# Walking Through a Minibinder Design Against an Archaeal Longin Domain

The target is the FUZ/MON1/HPS1 first Longin domain-containing protein from an archaeon; the sequence used here may be only one domain of it. Longin domains are best known from proteins involved in membrane traffic.

The target sequence: MNNNLIIEEFWIINWDGITLFSYSPNRDLHPSLMSGFFSAFQSFVGYVGKNEEGNFLNTILIGNYTYKLLTNQLYKLHFILKSSAKVKDKIIGRYLKNFEAMFIEEYRRDLITFDGNASQFENFVKKFE

The binder is a minibinder of 63 residues, and its starting sequence is: EQKVRIIDNRSGENWIYNFTVRRDGSGRTSVTMKKRREDDDEEVEDDDPELNSLLKSFVLLLV

Folding the sequences together gives this model.
């Protein structure tokens, strides 16, 4: 899957706020921005989504970009895809769900035994090349 | 003036949150939020101070 027109940036972050994987080819990625962003977002989700179960999907539209967030409750992960706002919402969602499935299929065991070392997920970048 | 929209599709109640971010001439920033159900045209103001503080911080990271 190498269509960079749809995938401008992509992140996988756990519910403790640790970035497990990031793809930002046009960086300048701000680590403090990413940590603050997901901490604030997780607080928002927890505040308004009490008693919600299962995976869920949120969309944020700002400027010319769409951020789509898919939350996996089983592994306590957030998958975030930044795309151009011109891309149809269903396409962004399909890509995000595919990345979720691929990541979990490849790293399920590592996720269960995760000890804080995100370097074990670095090889996932091959899905974007 | 910048606008941010959040679509919350978690519960079968699809809520849409519209934020407007304004900066005055002194650099001060204000954020207002209105929300509506996706199938309802009427927006309401959310007057929850804790939620407003969380969302203000979140939105300012995006802009």

The structures and binding outcomes described here all come from computer models; none has been measured in an experiment.

The site on the target has two parts. One is helical and rich in aromatic side chains, including Phe37, Phe41, Phe44 and Tyr47, with Val48 close by. The other is a strand running roughly from Asn55 to Ile62. The starting binder meets them with two elements of its own. Its first strand lies along the target strand, where the backbones of binder Arg5 and Ile7 hydrogen-bond with target Leu61 and Thr59. Its helix, near the end of the chain, places Leu51, Leu54, Leu55, Phe58, Leu61 and Leu62 against the target's aromatic residues.

Each trial changes the best design so far, called the reference. A mutation is kept only if it improves on that reference.

## Trial 1: p.Val4Thr

This mutation replaces valine with threonine in the binder's first strand, and it is predicted to diminish binding. In the reference, Val4 rests against target Ile62, one greasy side chain against another. Threonine is similar in size but carries a hydroxyl group, which probably suits this hydrophobic neighbor less well. The model does not settle on a trustworthy arrangement for the mutant, so its new contacts cannot be read. The reference stays as it was.

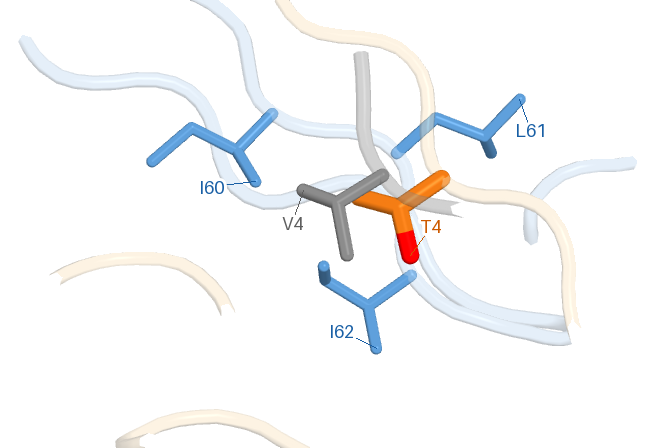
Close-up of p.Val4Thr, with the old side chain in gray, the new one in orange and target residues Ile60, Leu61 and Ile62 in blue. These views use one predicted model apiece and draw its polar contacts as dashes; the discussion ignores those that don't recur across predictions.

## Trial 2: p.Arg10Met

Here methionine takes the place of arginine near the end of the first strand. The mutant is inferior by the score. Arg10 starts out lying along target Val48 and Phe56. Methionine is also long and flexible but has no positive charge, and losing that charge may be what costs the design. This remains a guess, because the mutant's pose is too uncertain to show what replaces the old contacts. The reference is unchanged.

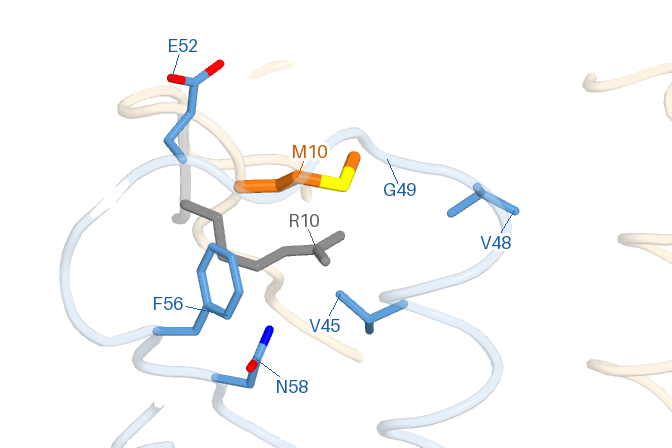
Close-up of p.Arg10Met, with target residues Val45, Val48, Gly49, Glu52, Phe56 and Asn58 drawn.

## Trial 3: p.Ile16Val

This mutation trims isoleucine to valine in the binder's second strand, and it is predicted to be tolerated, with no real change in binding. Ile16 has no steady contact with the target to begin with. A slightly smaller hydrophobic side chain in such a place would be expected to matter little to the interface. The mutant's modelled pose is itself unreliable, so the comparison stops there. The reference carries on without the mutation.

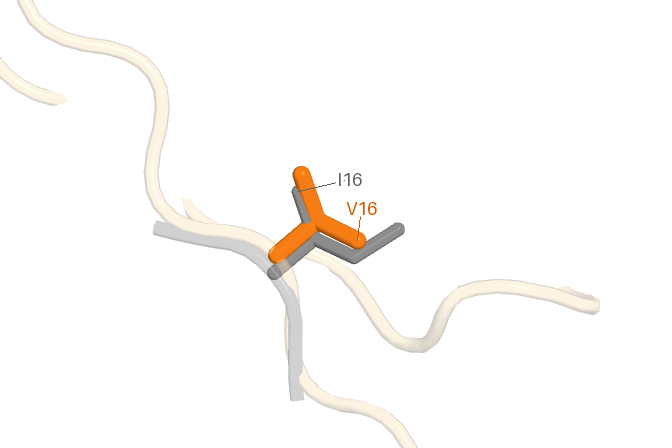
Close-up of p.Ile16Val, where no target residue is close enough to be drawn.

## Trial 4: p.Glu50Ile

At the start of the binder's helix, isoleucine replaces glutamate. By the score, the mutant is neither superior nor inferior to the reference. Glu50 sits against target Tyr47, a residue with both an aromatic ring and a polar hydroxyl group. Such a mixed surface can plausibly accept either a charged or a greasy partner. Whether isoleucine really keeps the contact is unclear, since the model offers no dependable pose. The reference keeps Glu50.

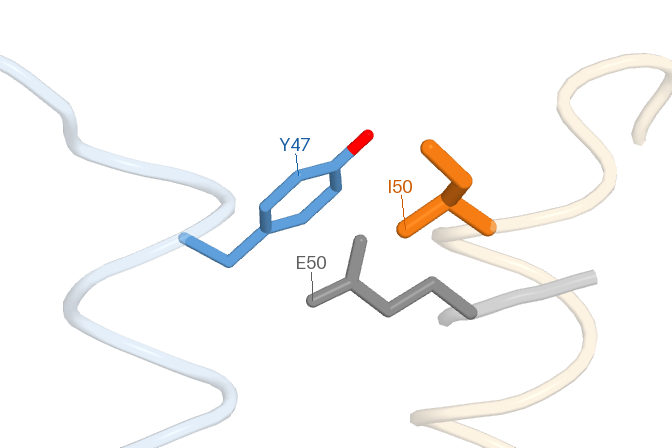
Close-up of p.Glu50Ile, with target residue Tyr47 drawn.

## Trial 5: p.Asn9Ile

This mutation puts isoleucine in place of asparagine in the first strand, and it is predicted to destabilize the complex. Asn9 has only marginal contact with target Phe56 and Asn58, so the reference contacts do not explain the loss. One possibility is that a polar side chain is preferred here, next to a strand that includes polar residues. The mutant's arrangement is not predicted with confidence, and Asn9 remains in the reference.

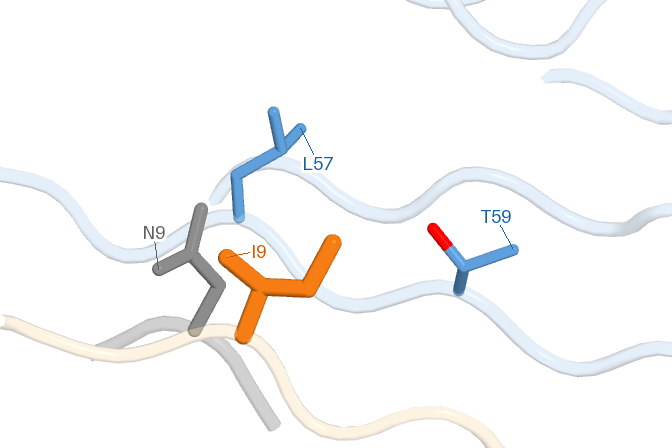
Close-up of p.Asn9Ile, with target residues Leu57 and Thr59 drawn.

## Trial 6: p.Leu54Arg

In the middle of the binder's helix, a hydrophobic leucine becomes a positively charged arginine. Binding is predicted to stay about level. Leu54 begins against target Tyr47; the modelled arginine gives up that contact and hydrogen-bonds with target Ser43 instead. The new polar contact may offset the lost hydrophobic one. With no gain to carry forward, the reference retains Leu54.

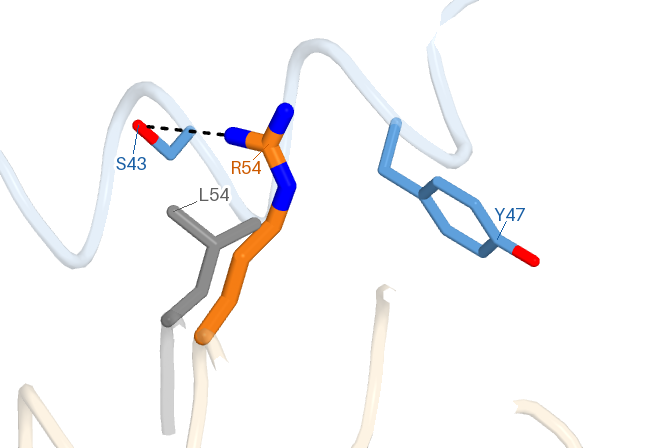
Close-up of p.Leu54Arg, with target residues Ser43 and Tyr47 drawn.

## Trial 7: p.Leu61Ala

This mutation cuts leucine back to alanine near the end of the helix, and it is predicted to be tolerated. Leu61 touches target Phe37, whereas the much smaller alanine rests against target Gly36. Elsewhere, binder Leu62 gains a contact with target Ile60, which may help to make up for the lost bulk. The reference does not change.

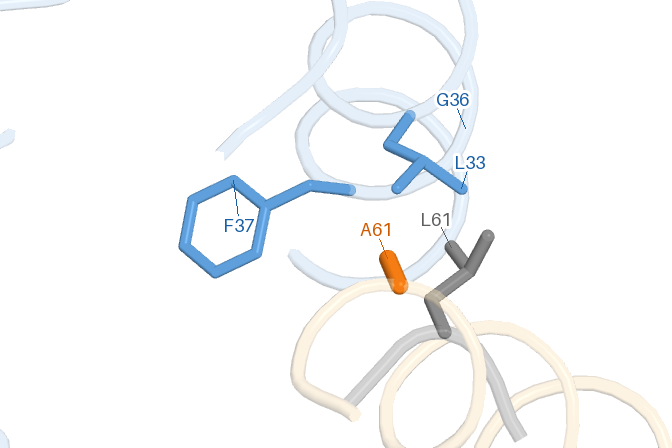
Close-up of p.Leu61Ala, with target residues Leu33, Gly36 and Phe37 drawn.

## Trial 8: p.Leu61Ile

The same position now receives isoleucine, which has the same number of carbons as leucine but a different branching pattern. The score again shows no meaningful difference. Both side chains are hydrophobic and alike in size, so a similar fit near target Phe37 is plausible, though the mutant's pose is not reliable enough to confirm it. Together with the alanine result, this suggests that position 61 is forgiving. Leu61 stays in the reference.

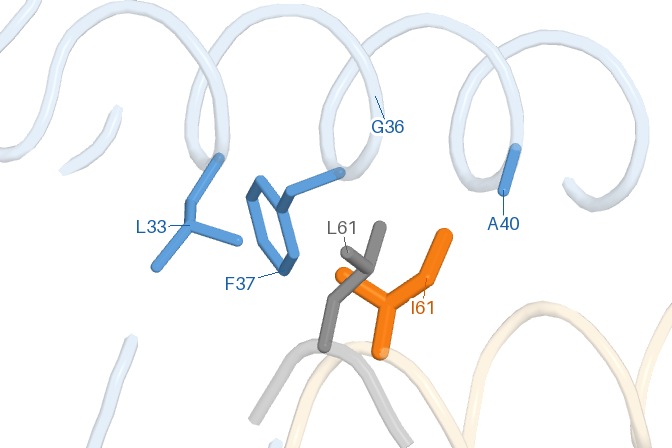
Close-up of p.Leu61Ile, with target residues Leu33, Gly36, Phe37 and Ala40 drawn.

## Trial 9: p.Glu50Asp

Returning to the start of the helix, this mutation shortens glutamate to aspartate while keeping the negative charge. It is predicted to leave binding essentially unchanged. The modelled aspartate still sits against target Tyr47, just as Glu50 does, and the preserved contact and charge fit the flat result. The reference keeps its glutamate.

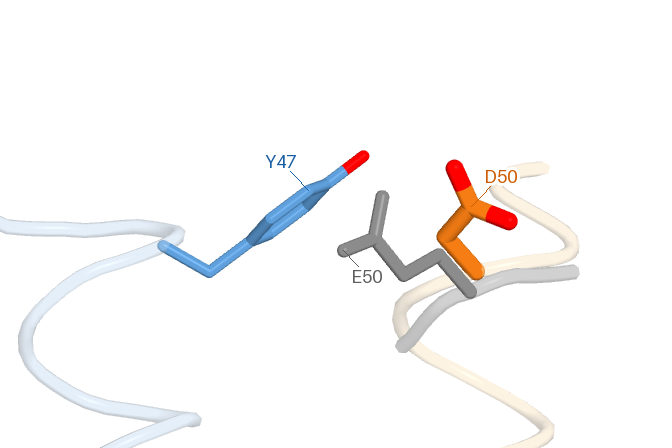
Close-up of p.Glu50Asp, with target residue Tyr47 drawn.

## Trial 10: p.Leu51Asp

One position further along the helix, leucine is exchanged for a negatively charged aspartate. The mutation is predicted to be tolerated, which is surprising in view of the contacts. Leu51 lies against target Phe44 and Val48, and aspartate makes no steady contact with either. Binder Glu50 and Leu54 also lose their contact with target Tyr47. The listed contacts do not explain why the score holds up, so this result is weak evidence that a charge truly belongs here. Leu51 remains in the reference.

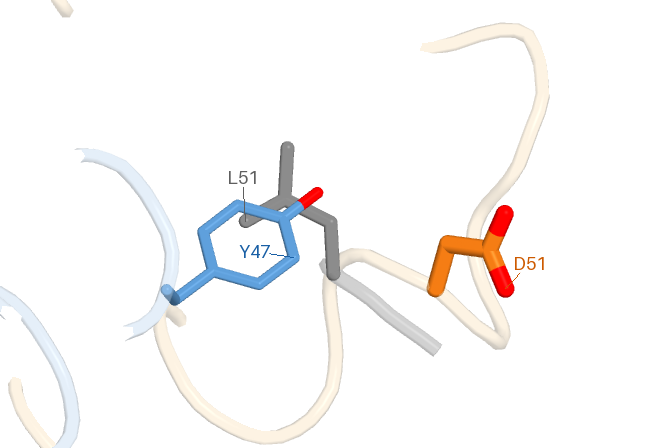
Close-up of p.Leu51Asp, with the old binder laid onto the new pose and target residue Tyr47 drawn.

## Trial 11: p.Asp8Leu

In the first strand, leucine replaces a negatively charged aspartate. The mutant is predicted to bind much more tightly, and it becomes the new reference. Asp8 has only marginal contact with target Val48, while Leu8 settles against target Leu57. A hydrophobic side chain probably suits these greasy neighbors better than a charged one. The strand pairing also grows in the model: the backbones of binder Ile7 and Asn9 gain hydrogen bonds with target Asn58 and Phe56. Every later trial carries Leu8 unless it is itself changed.

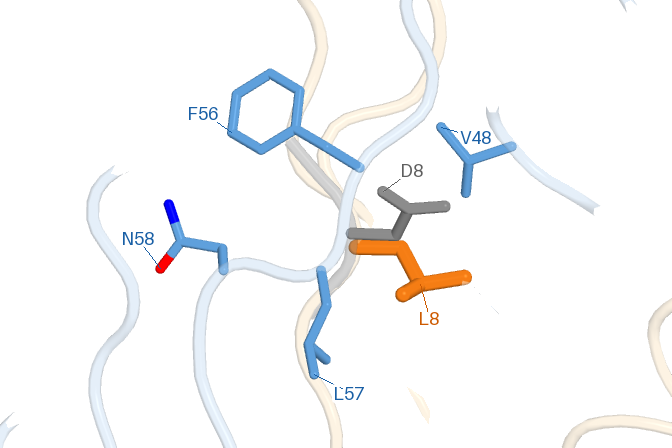
Close-up of p.Asp8Leu, with target residues Val48, Phe56, Leu57 and Asn58 drawn.

## Trial 12: p.Leu62Tyr

Near the end of the helix, tyrosine takes over from leucine, and the mutant is predicted to bind more weakly. Leu62 touches target Phe37, Ile60 and Ile62. Tyrosine keeps Phe37 and Ile62 but loses Ile60. Its larger, partly polar side chain may fit this hydrophobic pocket less well. The reference keeps Leu62.

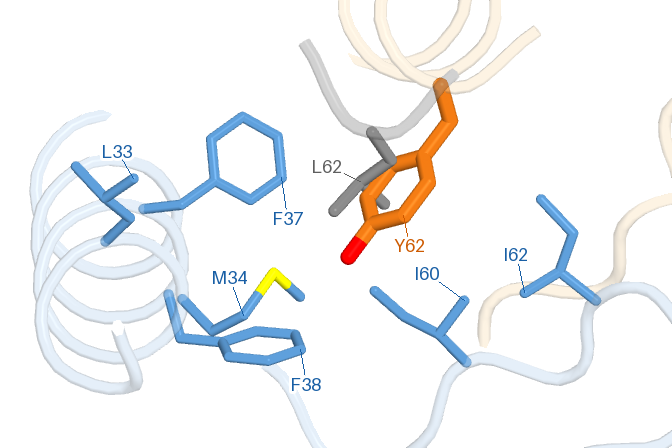
Close-up of p.Leu62Tyr, with target residues Leu33, Met34, Phe37, Phe38, Ile60 and Ile62 drawn.

## Trial 13: p.Lys3Phe

This mutation swaps a charged lysine for an aromatic phenylalanine at the beginning of the first strand. It is predicted to be tolerated, without a clear gain or loss. Both side chains have only marginal contact with target Leu61, Ile62 and Gly63, so the exchange seems to take place at the rim of the interface. A backbone hydrogen bond appears between binder Ser11 and target Gly54, but it brings no visible benefit to the score. Lys3 stays.

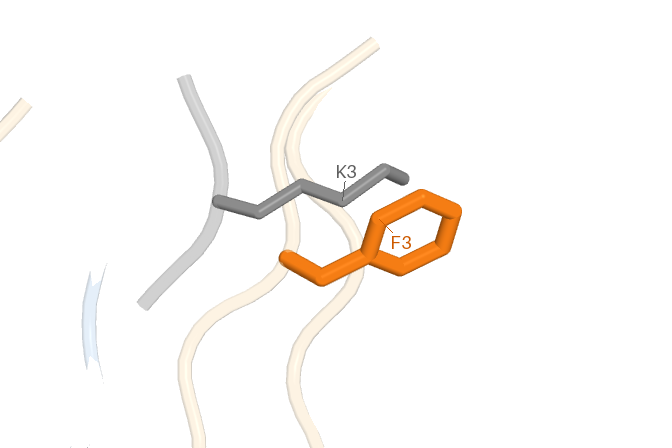
Close-up of p.Lys3Phe, where no target residue is close enough to be drawn.

## Trial 14: p.Leu54Glu

Position 54 now receives a negatively charged glutamate. The score barely distinguishes the mutant from the reference. Leu54 touches target Phe44 and Tyr47, and glutamate keeps only Phe44. Binder Asn9 also loses its contact with target Phe56. The contact that survives may help to limit the cost. The reference still has Leu54.

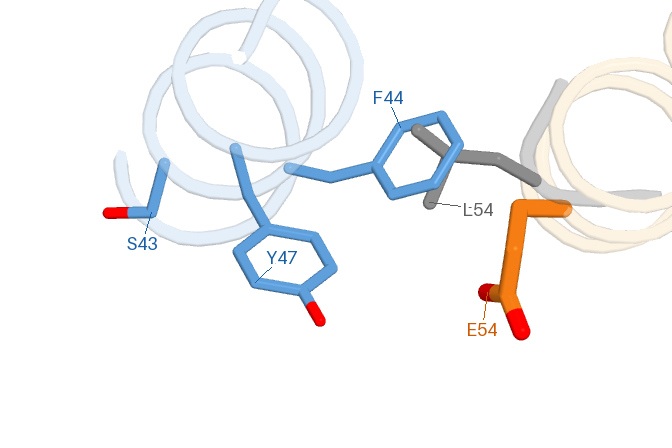
Close-up of p.Leu54Glu, with target residues Ser43, Phe44 and Tyr47 drawn.

## Trial 15: p.Leu55Trp

On the binder's helix, leucine gives way to the much larger, aromatic tryptophan. This is predicted to boost binding, and the mutant becomes the reference, now carrying both Leu8 and Trp55. Leu55 makes only marginal contact with target Phe44, whereas Trp55 reaches Phe41, Phe44 and Val48. Its broad aromatic surface plausibly suits this cluster. Binder Glu50 also gains a hydrogen bond with target Tyr47, and the Ser11 backbone pairs with that of target Gly54, although Asn9 loses its contact with Phe56.

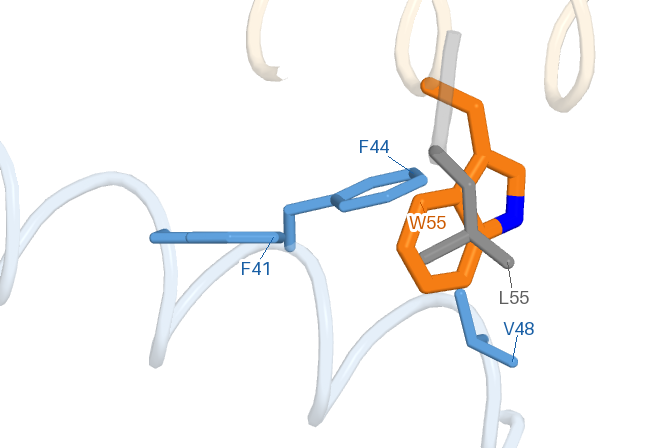
Close-up of p.Leu55Trp, with target residues Phe41, Phe44 and Val48 drawn.

## Trial 16: p.Leu54Glu

The mutation from leucine to glutamate at position 54 returns, this time alongside Trp55. It is now predicted to be strongly damaging. Glu54 leaves target Phe44 and Tyr47 for Ser43, with which it hydrogen-bonds. Glu50 loses its hydrogen bond with Tyr47, Ile6 its contact with Phe41, and Leu8 its contact with Val45, while Leu8, Asn9 and Phe58 gain others. Losing hydrophobic contact at position 54 may contribute, but the mixed changes do not fully explain so large a drop. The reference is retained.

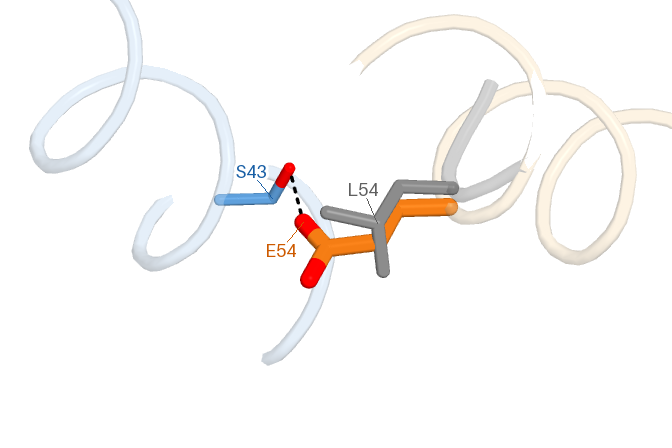
Close-up of p.Leu54Glu, with the old binder laid onto the new pose and target residue Ser43 drawn.

## The final design

The best design carries two mutations from the start, p.Asp8Leu and p.Leu55Trp, and is predicted to bind far more tightly than the starting binder.

Its sequence: EQKVRIILNRSGENWIYNFTVRRDGSGRTSVTMKKRREDDDEEVEDDDPELNSLWKSFVLLLV

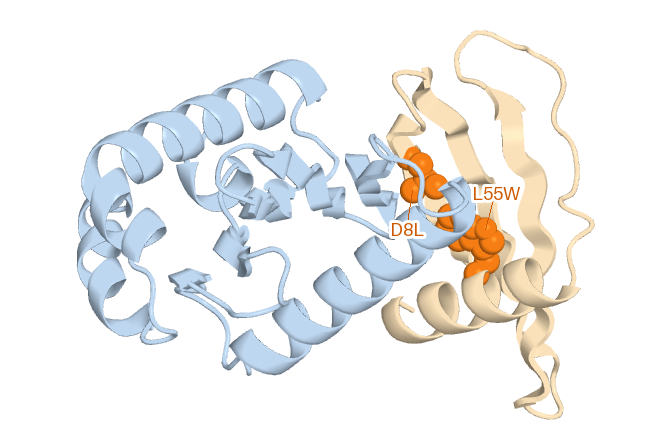
The whole final complex, with the target in pale blue, the binder in pale orange and the side chains that differ from the start shown as orange spheres.

## What this target wants from a binder

The predictions favor a strand and a helix working together. Along the strand, the backbones of binder Arg5, Ile7 and Asn9 pair with the target strand. Hydrophobic side chains suit positions 4 and 8: threonine is predicted to hurt at the first, and leucine brings the largest single gain at the second. Asparagine at position 9 and arginine at position 10 are each favored over the one hydrophobic replacement tried there, though the reasons remain uncertain.

On the helix, the predictions favor a large aromatic side chain at position 55, against target Phe41, Phe44 and Val48. Leucine is preferred to tyrosine at position 62, near Phe37 and Ile60. Position 54 depends on its surroundings: arginine and glutamate are tolerated in earlier backgrounds, but glutamate is strongly disfavored once Trp55 is present, so leucine is the safer choice there.

Other positions look more forgiving. Position 61 accepts smaller or differently branched hydrophobic residues, and position 50 accepts both isoleucine and aspartate, all without predicted gain. Aspartate at position 51 is also tolerated, but it was tried only before the two improvements, and its lost contacts advise caution. Above all, the predictions advise against leaving a charge where the strand faces hydrophobic target residues, as Asp8 does, and against assuming that a mutation tolerated in one background will be tolerated in the next.